Student: My eye goes to a tyrosine on a loop of the target, a bacterial alpha-galactosidase. What surrounds it?

Target: MTRKISSAIAATILLLQATSPALGQEVLDQDPNTLAPSKDPKRRPNGLAQTPPMGWNSWNKFACKVNEQTIRATADAIATNGMKAAGYEYVVIDDCWHGTRNADGFITEDRDRFPSGLKALADYVHGKGLKFGIYSDAGTKTCGGRPGSQGHEYQDALQYARWGVDYLKYDWCSTGVRNAEEAYALMSDALRASGRDPVLDVRVGQLEALALGRQHRQYVAHHR

Starting binder, a 63-residue minibinder: MKLSEEEIELHLRVLSKRLYKKGVSPKKILKLARKFKKFIKENGVEVIKSDNQYEDLKKLLKE

Computed backbone of the complex, before any changes:
């Protein structure tokens, strides 16, 4: 066996063998991508909030050059290389997926990049046993200049639920004088009301993210 | 986004530990870890909802 893997991996396996010797040979031969999910006490009933969640985000390789084929290919790789079995479950489309808003105000996908649409893509990712994530922004535009969610939070959340979105990365560009705590609370309420309740990733800052939870209910009550 | 060599190694250790606990043989873990290392170097990976990737990975390695 070629030793390109660091000694830290070998030491980790040796320590685990010393502390957990009860592996059956039939269990040892199982395909890791078909093993039953672990009983993680922090996993929610819908399987969306596990600590710690792990995954891949399109911006890390493709920046704005994301499309349907690159997402499908990445999901295929994650499903077969041990990542899925190890809890690397999230496949996230970052900025640049957005088309225009339709006549009713609902956000659409860029049809050149995603000719089959995001529902079909989410179905593909889910068919691999993975989770599907998306990106938006609390402002009028995303950091890449696409339509933001300001003024459309409930429509966007409903559209994400219709597509089957499991995770939202929610950025903070083009927000003007908007209060971050109120904006994140509004999107949190919208996601919960959508019926799917995807995981919300707050990107404005660690201290502000903690504060947003405390004022969430007051914001919703005042904006009806 | 380029992961540091230390972050890559922490991800490899997390994957190896989790596969081992699911009953995957050490030989198969090594084969999968090579594929995973290639994937990380080419595509990146991350801890979702993380403000400090390195510290969160270290926490993941504790039981």
């Amino acid at each position: 066996m070629t030793r390109k893997i660091s000694s830290a991996i070998a030491a980790t396996i040796l320590l685990l063998q010393a502390t957990s010797p009860a592996l059956g040979q039939e269990v040892l031969d199982q395909d890791p991508n078909t093993l039953a999910p672990s009983k993680d006490p922090k996993r929610r009933p819908n399987g969306l909030a596990q600590t710690p969640p792990m995954g891949w985000n399109s911006w890390n390789k493709f920046a704005c050059k994301v499309n349907e084929q690159t997402i499908r290919a990445t999901a295929d790789a994650i499903a077969t290389n041990g990542m899925k079995a190890a809890g690397y479950e999230y496949v996230v489309i970052d900025d640049c997926w957005h088309g225009t808003r339709n006549a009713d105000g609902f956000i659409t996908e860029d049809r050149d990049r995603f000719p089959s649409g995001l529902k079909a893509l989410a179905d593909y990712v889910h068919g691999k046993g993975l989770k599907f994530g998306i990106y938006s922004d609390a402002g009028t535009k995303t950091c890449g200049g696409r339509p933001g969610s300001q003024g459309h939070e409930y429509q966007d959340a409903l559209q994400y639920a219709r597509w089957g979105v499991d995770y939202l990365k929610y950025d903070w560009c083009s927000t003007g004088v908007r209060n971050a705590e109120e904006a994140y609370a509004l999107m949190s309420d919208a996601l919960r009301a959508s019926g799917r309740d995807p995981v919300l990733d707050v990107r404005v800052g660690q201290l502000e993210a903690l504060a947003l939870g405390r004022q969430h209910r007051q914001y919703v009550a005042h904006h009806r | 986004m380029k992961l540091s060599e230390e972050e890559i190694e922490l991800h490899l250790r997390v994957l190896s530990k989790r596969l081992y606990k699911k009953g995957v043989s050490p030989k198969k873990i090594l084969k999968l870890a090579r594929k995973f290392k290639k994937f990380i170097k080419e595509n990146g990976v991350e801890v979702i909802k993380s403000d400090n990737q390195y510290e969160d990975l270290k926490k993941l390695l504790k039981e």

Tutor: That is target Tyr88, which meets binder His11, Phe36 and Val45. The binder's first two helices also touch the target's N-terminal helix, and a binder loop runs along the target strand containing Gly55. All structures and binding changes here are computed, not measured.

Student: Is Val24Asn/Lys28Asn/Val45Leu bad news for binding? Loop residue Val45 rests on target Tyr88, while Val24 and Lys28 have no lasting contacts.

Tutor: Yes, predicted binding falls sharply. Leu45 keeps Tyr88 and adds a backbone hydrogen bond to target Asn60, but the binder shifts and loses contacts with target Ala8 and Leu16. Neither asparagine engages the target, and no single mutation can be blamed.

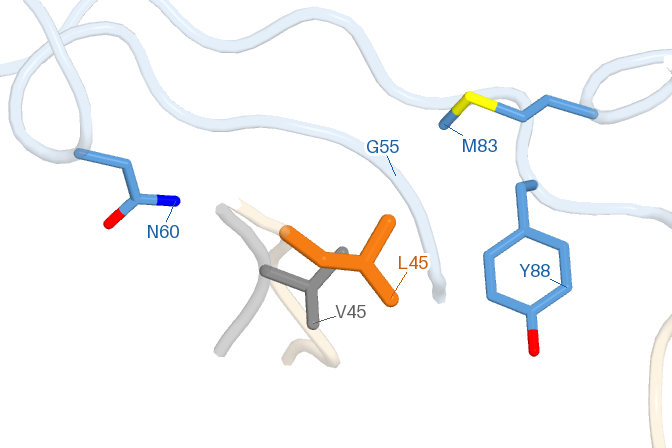
Val45Leu near target Asn60 and Tyr88, with the old side chain gray, the new one orange and target residues blue. These views use one predicted model apiece and draw its polar contacts as dashes; the discussion ignores those that don't recur across predictions.

Student: Is the effect of Lys28Arg/Ile29Met/Leu32Ala positive, negative or null? In helix 2, Lys28 is free, Ile29 touches target Ile13, and Leu32 meets target Asn81 and Gly82.

Tutor: Strongly negative, by prediction. Arg28 stays free, Met29 loses Ile13, and Ala32 hardly reaches its neighbors. The binder moves, perhaps because two hydrophobic supports weaken together.

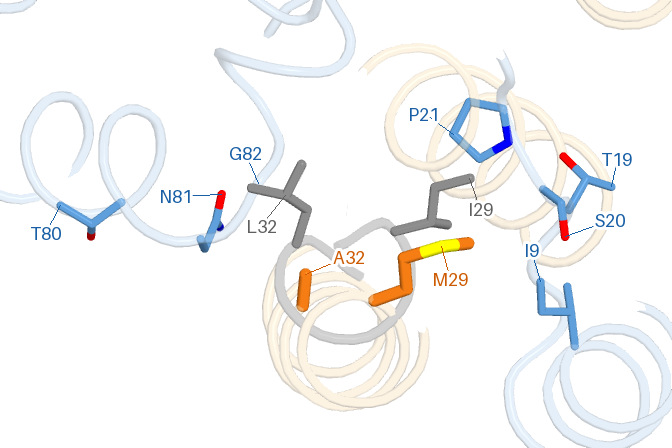
Leu32Ala and Ile29Met, with target Ile9, Asn81 and Gly82.

Student: Is the Lys62Glu mutant a better binder than the baseline, still our starting design? Lys62, in helix 3, has no regular target partner.

Tutor: No, they're predicted to be on par. Glu62 has no partner either, which probably explains why reversing the charge matters so little.

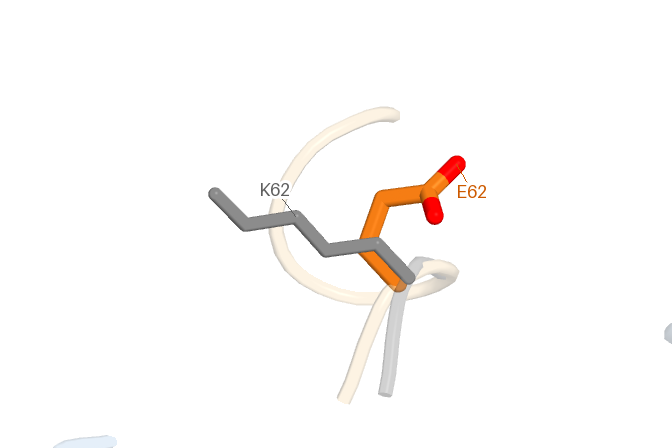
Lys62Glu, with the old binder overlaid on the new pose and no target residue close enough to draw.

Student: Would dropping Lys49Gly from the panel mean missing a better binder? This loop lysine hydrogen-bonds to the backbone of target Leu200 and lies against Asp201.

Tutor: No, it's expected to bind about the same. Gly49 only grazes target Tyr167, Asp201 and Arg203, and the pose shifts. The lysine's contacts apparently contribute little.

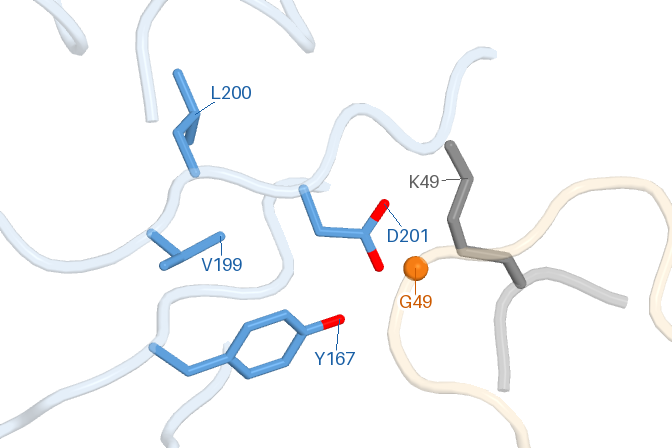
Lys49Gly near target Tyr167, Leu200 and Asp201.

Student: How does Leu15Phe compare with the baseline? Leu15, in helix 1, sits against target Met83 and Ala86.

Tutor: It outperforms it in predicted affinity and becomes the new baseline. Phe15 keeps both partners and adds target Gly82 and Tyr88. The larger, flat ring likely fills this hydrophobic patch more fully, although binder Leu32 gives up Gly82.

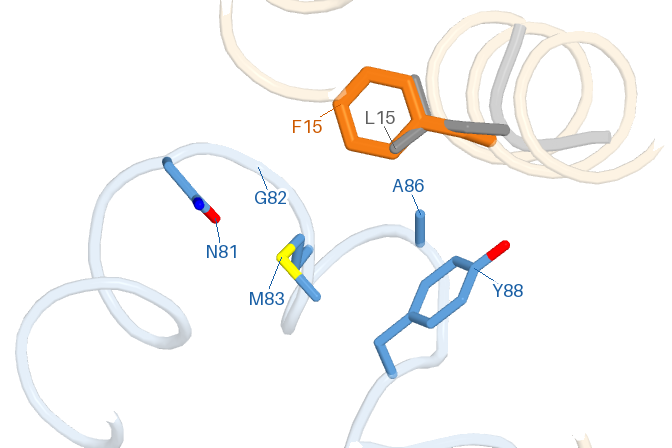
Leu15Phe among target Gly82, Met83, Ala86 and Tyr88.

Student: Does His11Phe/Glu46Gly/Ile48Met hurt binding? His11 hydrogen-bonds to target Tyr88. Glu46 pairs backbones with target Gly55, hydrogen-bonds to Asn60 and forms a salt bridge with Arg203. Ile48 nestles against target Pro53, Met54, Gly55, Tyr90 and Tyr167.

Tutor: Yes, the predicted loss is large. Met48 preserves the isoleucine's contacts, but Phe11 touches Tyr88 without the hydrogen bond, and Gly46 retains only the backbone pairing. Phe15 also loses Tyr88. The missing polar bonds are plausible causes, though the mutations aren't separated.

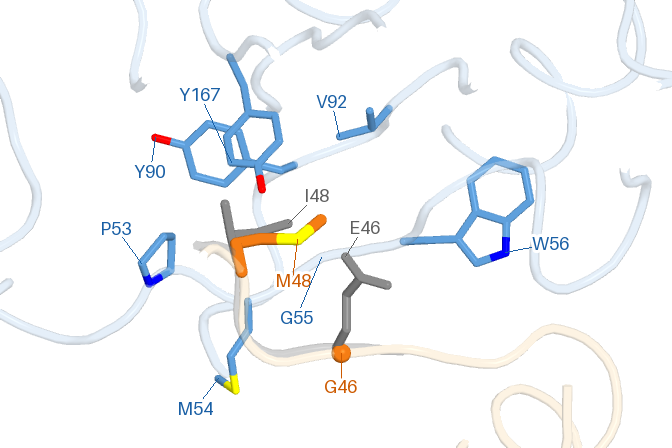
Ile48Met and Glu46Gly beside target Met54, Gly55, Tyr90 and Tyr167.

Student: Which way does Leu61Phe move affinity, if at all? Leu61, in helix 3, makes no consistent target contact.

Tutor: Downward, in the prediction. Phe61 finds no partner, and the binder shifts, losing contacts with target Ile5, Ile9 and Leu16. Nothing at position 61 itself explains why.

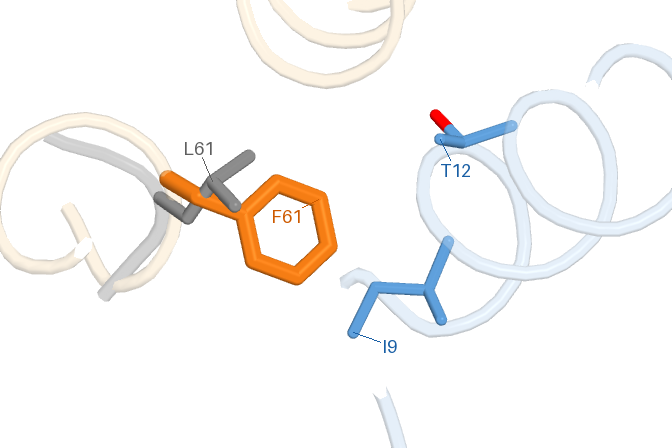
Leu61Phe near target Ile9 and Thr12, with the old binder overlaid on the new pose.

Student: With Phe15 in place, is Lys49Gly better than the baseline? Here Lys49 hydrogen-bonds to target Leu200 and Asp201.

Tutor: No, the two are computed to be level. Gly49 again just brushes the target, so those hydrogen bonds seem dispensable in this background too.

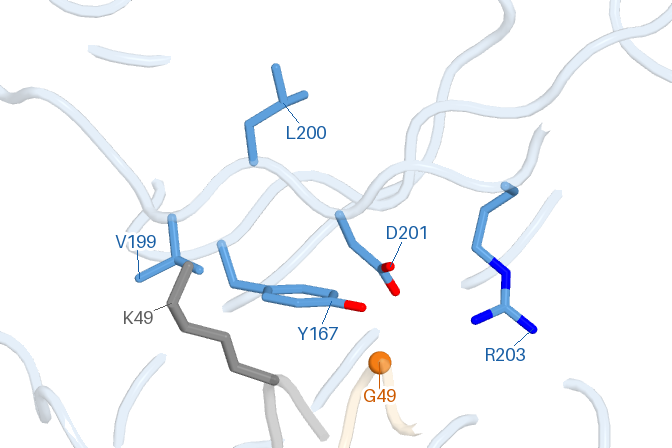
Lys49Gly near target Leu200, Asp201 and Arg203.

Student: I'm tempted to drop Glu9Met/Ala33Asp/Glu46Arg. Would I miss a better binder? Glu9 skims target Ala8, Ala33 touches target Ile9, and Glu46 bonds to target Gly55, Asn60 and Arg203.

Tutor: No, drop it; predicted binding declines. Met9 and Asp33 lack steady contacts, and the binder moves. Arg46 keeps the backbone pairing but brings positive charge close to Arg203. That repulsion could contribute, as could placing a carboxylate where alanine met a hydrophobic side chain.

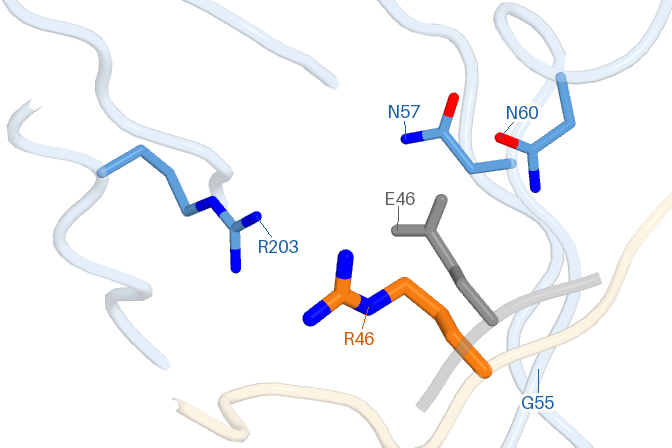
Glu46Arg with target Gly55, Asn57, Asn60 and Arg203.

Student: Where does His11Asn/Glu46Leu/Glu63Leu stand against the baseline? His11 lies on target Tyr88 and hydrogen-bonds to it, Glu46 has those same partners, and terminal Glu63 hydrogen-bonds to target Thr51.

Tutor: It falls far short in predicted affinity. Asn11 still hydrogen-bonds to Tyr88 but no longer packs against it, and Leu63 loses Thr51. Leu46 trades its side-chain polar bonds for packing on target Gly55, Trp56 and Tyr167. As the pose changes, binder Asn43 also loses its hydrogen bond to target Lys61. The added hydrophobic contact apparently can't offset these losses.

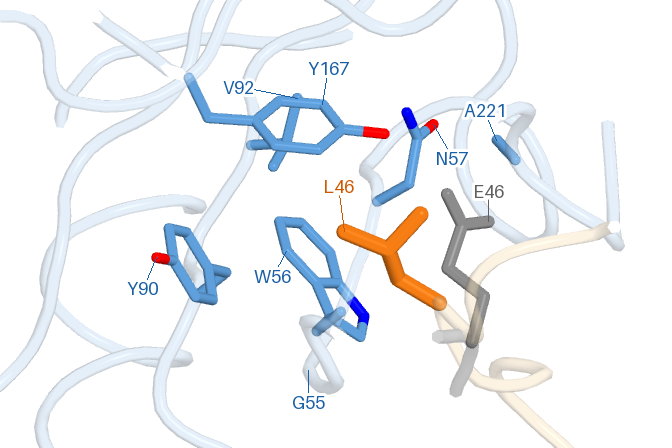
Glu46Leu near target Gly55, Trp56 and Tyr167.

Student: Is Lys35Glu/Lys49Gly/Leu61Phe bad news? Lys35, in helix 2, and Leu61 have no stable target contacts, while Lys49 bonds to target Leu200 and Asp201.

Tutor: No, it's good news: predicted binding improves, and all three mutations join the baseline. Glu35 stays free and Gly49 makes only glancing contact, but the binder resettles and Phe61 now rests on target Thr12. New hydrogen bonds link binder His11's backbone to target Tyr88, and binder Tyr20 to the backbone of target Leu16. Alone, Lys49Gly is neutral and Leu61Phe harmful in the predictions, and Lys35Glu is untested. The gain may depend on the combination and its new pose.

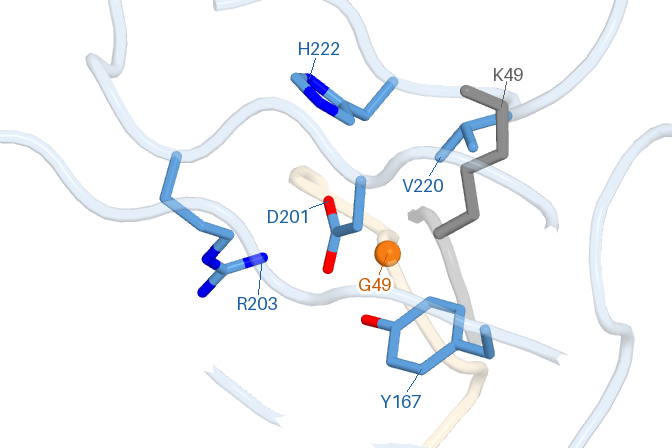
Lys49Gly near target Tyr167, Asp201 and Val220, with the old binder overlaid on the new pose.

Student: Is Leu12Ala/Glu42Arg/Leu60Gly positive, negative or null? Leu12 contacts target Ile9, Glu42 grazes target Lys61, and Leu60 lies on target Met54.

Tutor: Negative, as modelled. Ala12 loses Ile9, Gly60 merely skims target Pro52, and Arg42 sits near the like-charged Lys61. The binder shifts. Lost hydrophobic packing and repulsion could each play a part, and glycine may also loosen helix 3.

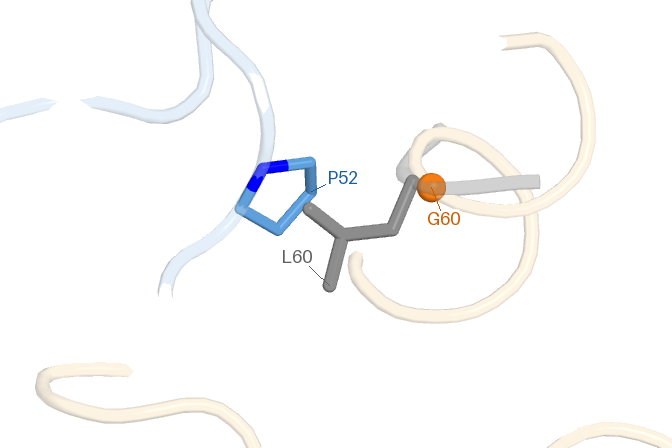
Leu60Gly near target Pro52, with the old binder overlaid on the new pose.

Student: Does Arg18Phe make a better binder than the baseline? Arg18, in helix 1, leans on target Ala86 and hydrogen-bonds to its backbone.

Tutor: No, it's predicted to be poorer. Phe18 touches Ala86 and target Met54, but cannot donate that hydrogen bond. Binder Glu46 also loses its bond to target Asn60, and Ile29 loses target Ile13. An exposed backbone carbonyl probably suits arginine better than a ring.

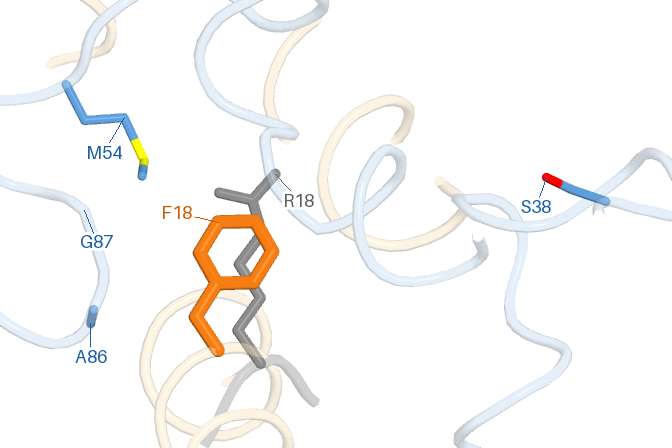
Arg18Phe near target Met54, Ala86 and Gly87.

Student: If I skip Asp51Leu, do I miss a better binder? Loop residue Asp51 rests against target His222.

Tutor: No, computed binding is about the same. Leu51 leaves His222 and scarcely reaches target Val202, while binder Arg13 gains a hydrogen bond to target Thr12. The His222 contact seems to matter little.

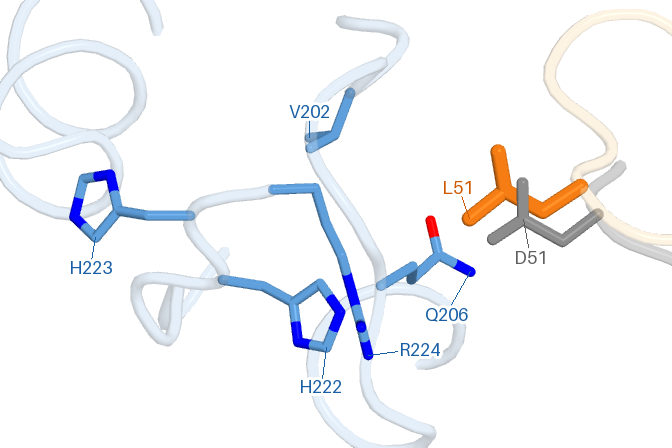
Asp51Leu near target Val202 and His222.

Student: How does Leu19Gly compare with the baseline? Leu19, in helix 1, covers target Ala85 and Ala86.

Tutor: It falls short in predicted affinity. Gly19 loses both alanines, and the binder shifts, giving up contacts with target Leu16. Glycine offers no side chain to cover the patch and favors helices poorly, so either effect may be responsible.

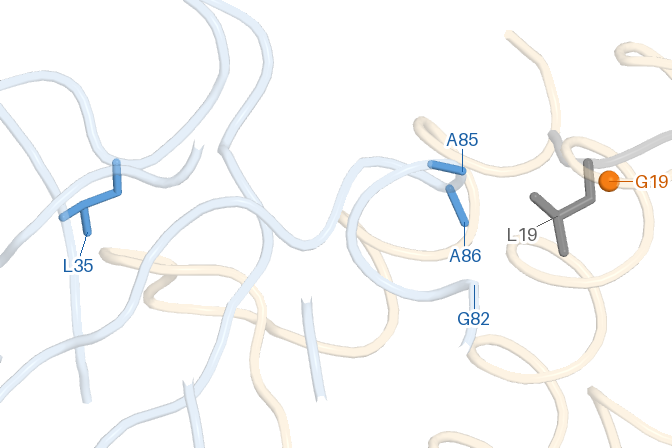
Leu19Gly near target Leu35, Ala85 and Ala86.

Student: Is Glu9Asp/Glu46Trp/Asp51Pro bad news for binding? Glu9 now rests on target Ala8, Glu46 bonds to target Gly55 and Asn60, and Asp51 touches target His222.

Tutor: Yes, predicted binding drops steeply. Asp9 and Pro51 lose their partners. Trp46 keeps the backbone pairing and lies against target Asn57 and Asn60, without the side-chain hydrogen bond. The pose changes, and binder Phe39 loses target Ile78. A bulky ring may suit this polar spot badly, but proline could also distort the loop.

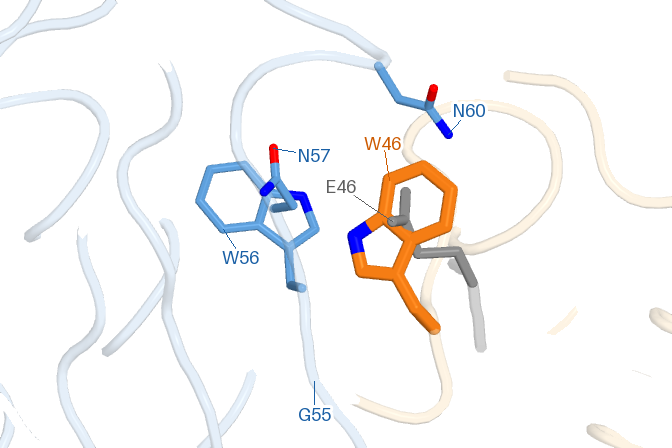
Glu46Trp beside target Gly55, Asn57 and Asn60.

Student: Which design comes out best overall?

Tutor: The one carrying Leu15Phe/Lys35Glu/Lys49Gly/Leu61Phe. It is predicted to bind far better than the start, with a confidently modelled interface.

Its sequence: MKLSEEEIELHLRVFSKRLYKKGVSPKKILKLAREFKKFIKENGVEVIGSDNQYEDLKKLFKE

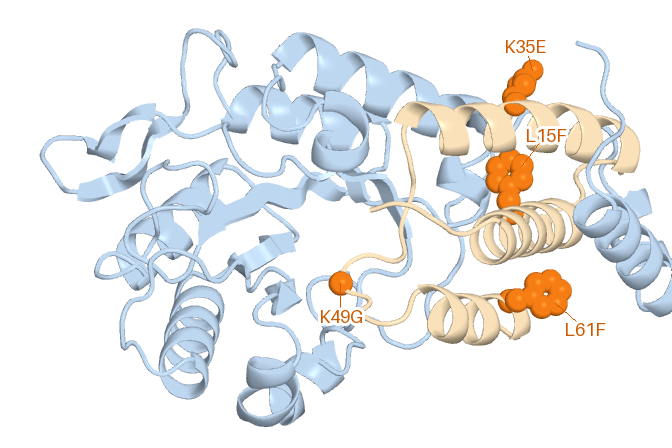
The whole final complex, with the target pale blue, the binder pale orange and side chains that differ from the start as orange spheres.

Student: So what does this target want from a binder?

Tutor: The predictions favor hydrophobic cover around target Met83, Ala85, Ala86 and Tyr88. The clearest evidence is for an aromatic ring at binder position 15 and leucine over glycine at 19, with Phe36 and Phe39 packing nearby. Position 18 does better with arginine, which bonds to the target backbone, than with phenylalanine.

The best model also places binder Leu12, Ile29, Leu30 and Ala33 against target Ile9 and Ile13, Tyr20 against target Leu16, and Ile48 and Leu60 against target Met54. Binder His11 both packs and hydrogen-bonds at target Tyr88, while Glu46 bonds to target Gly55 and Asn60. Every mutant replacing either has weaker predicted binding, though always alongside other mutations.

Binder positions 49 and 62 tolerate the changes tried, as does 51 with leucine, and Phe61 is favored only together with Glu35 and Gly49. The predictions lean against shrinking hydrophobic contact residues, trading polar bonds for bulk, and placing positive charge beside target Lys61 or Arg203.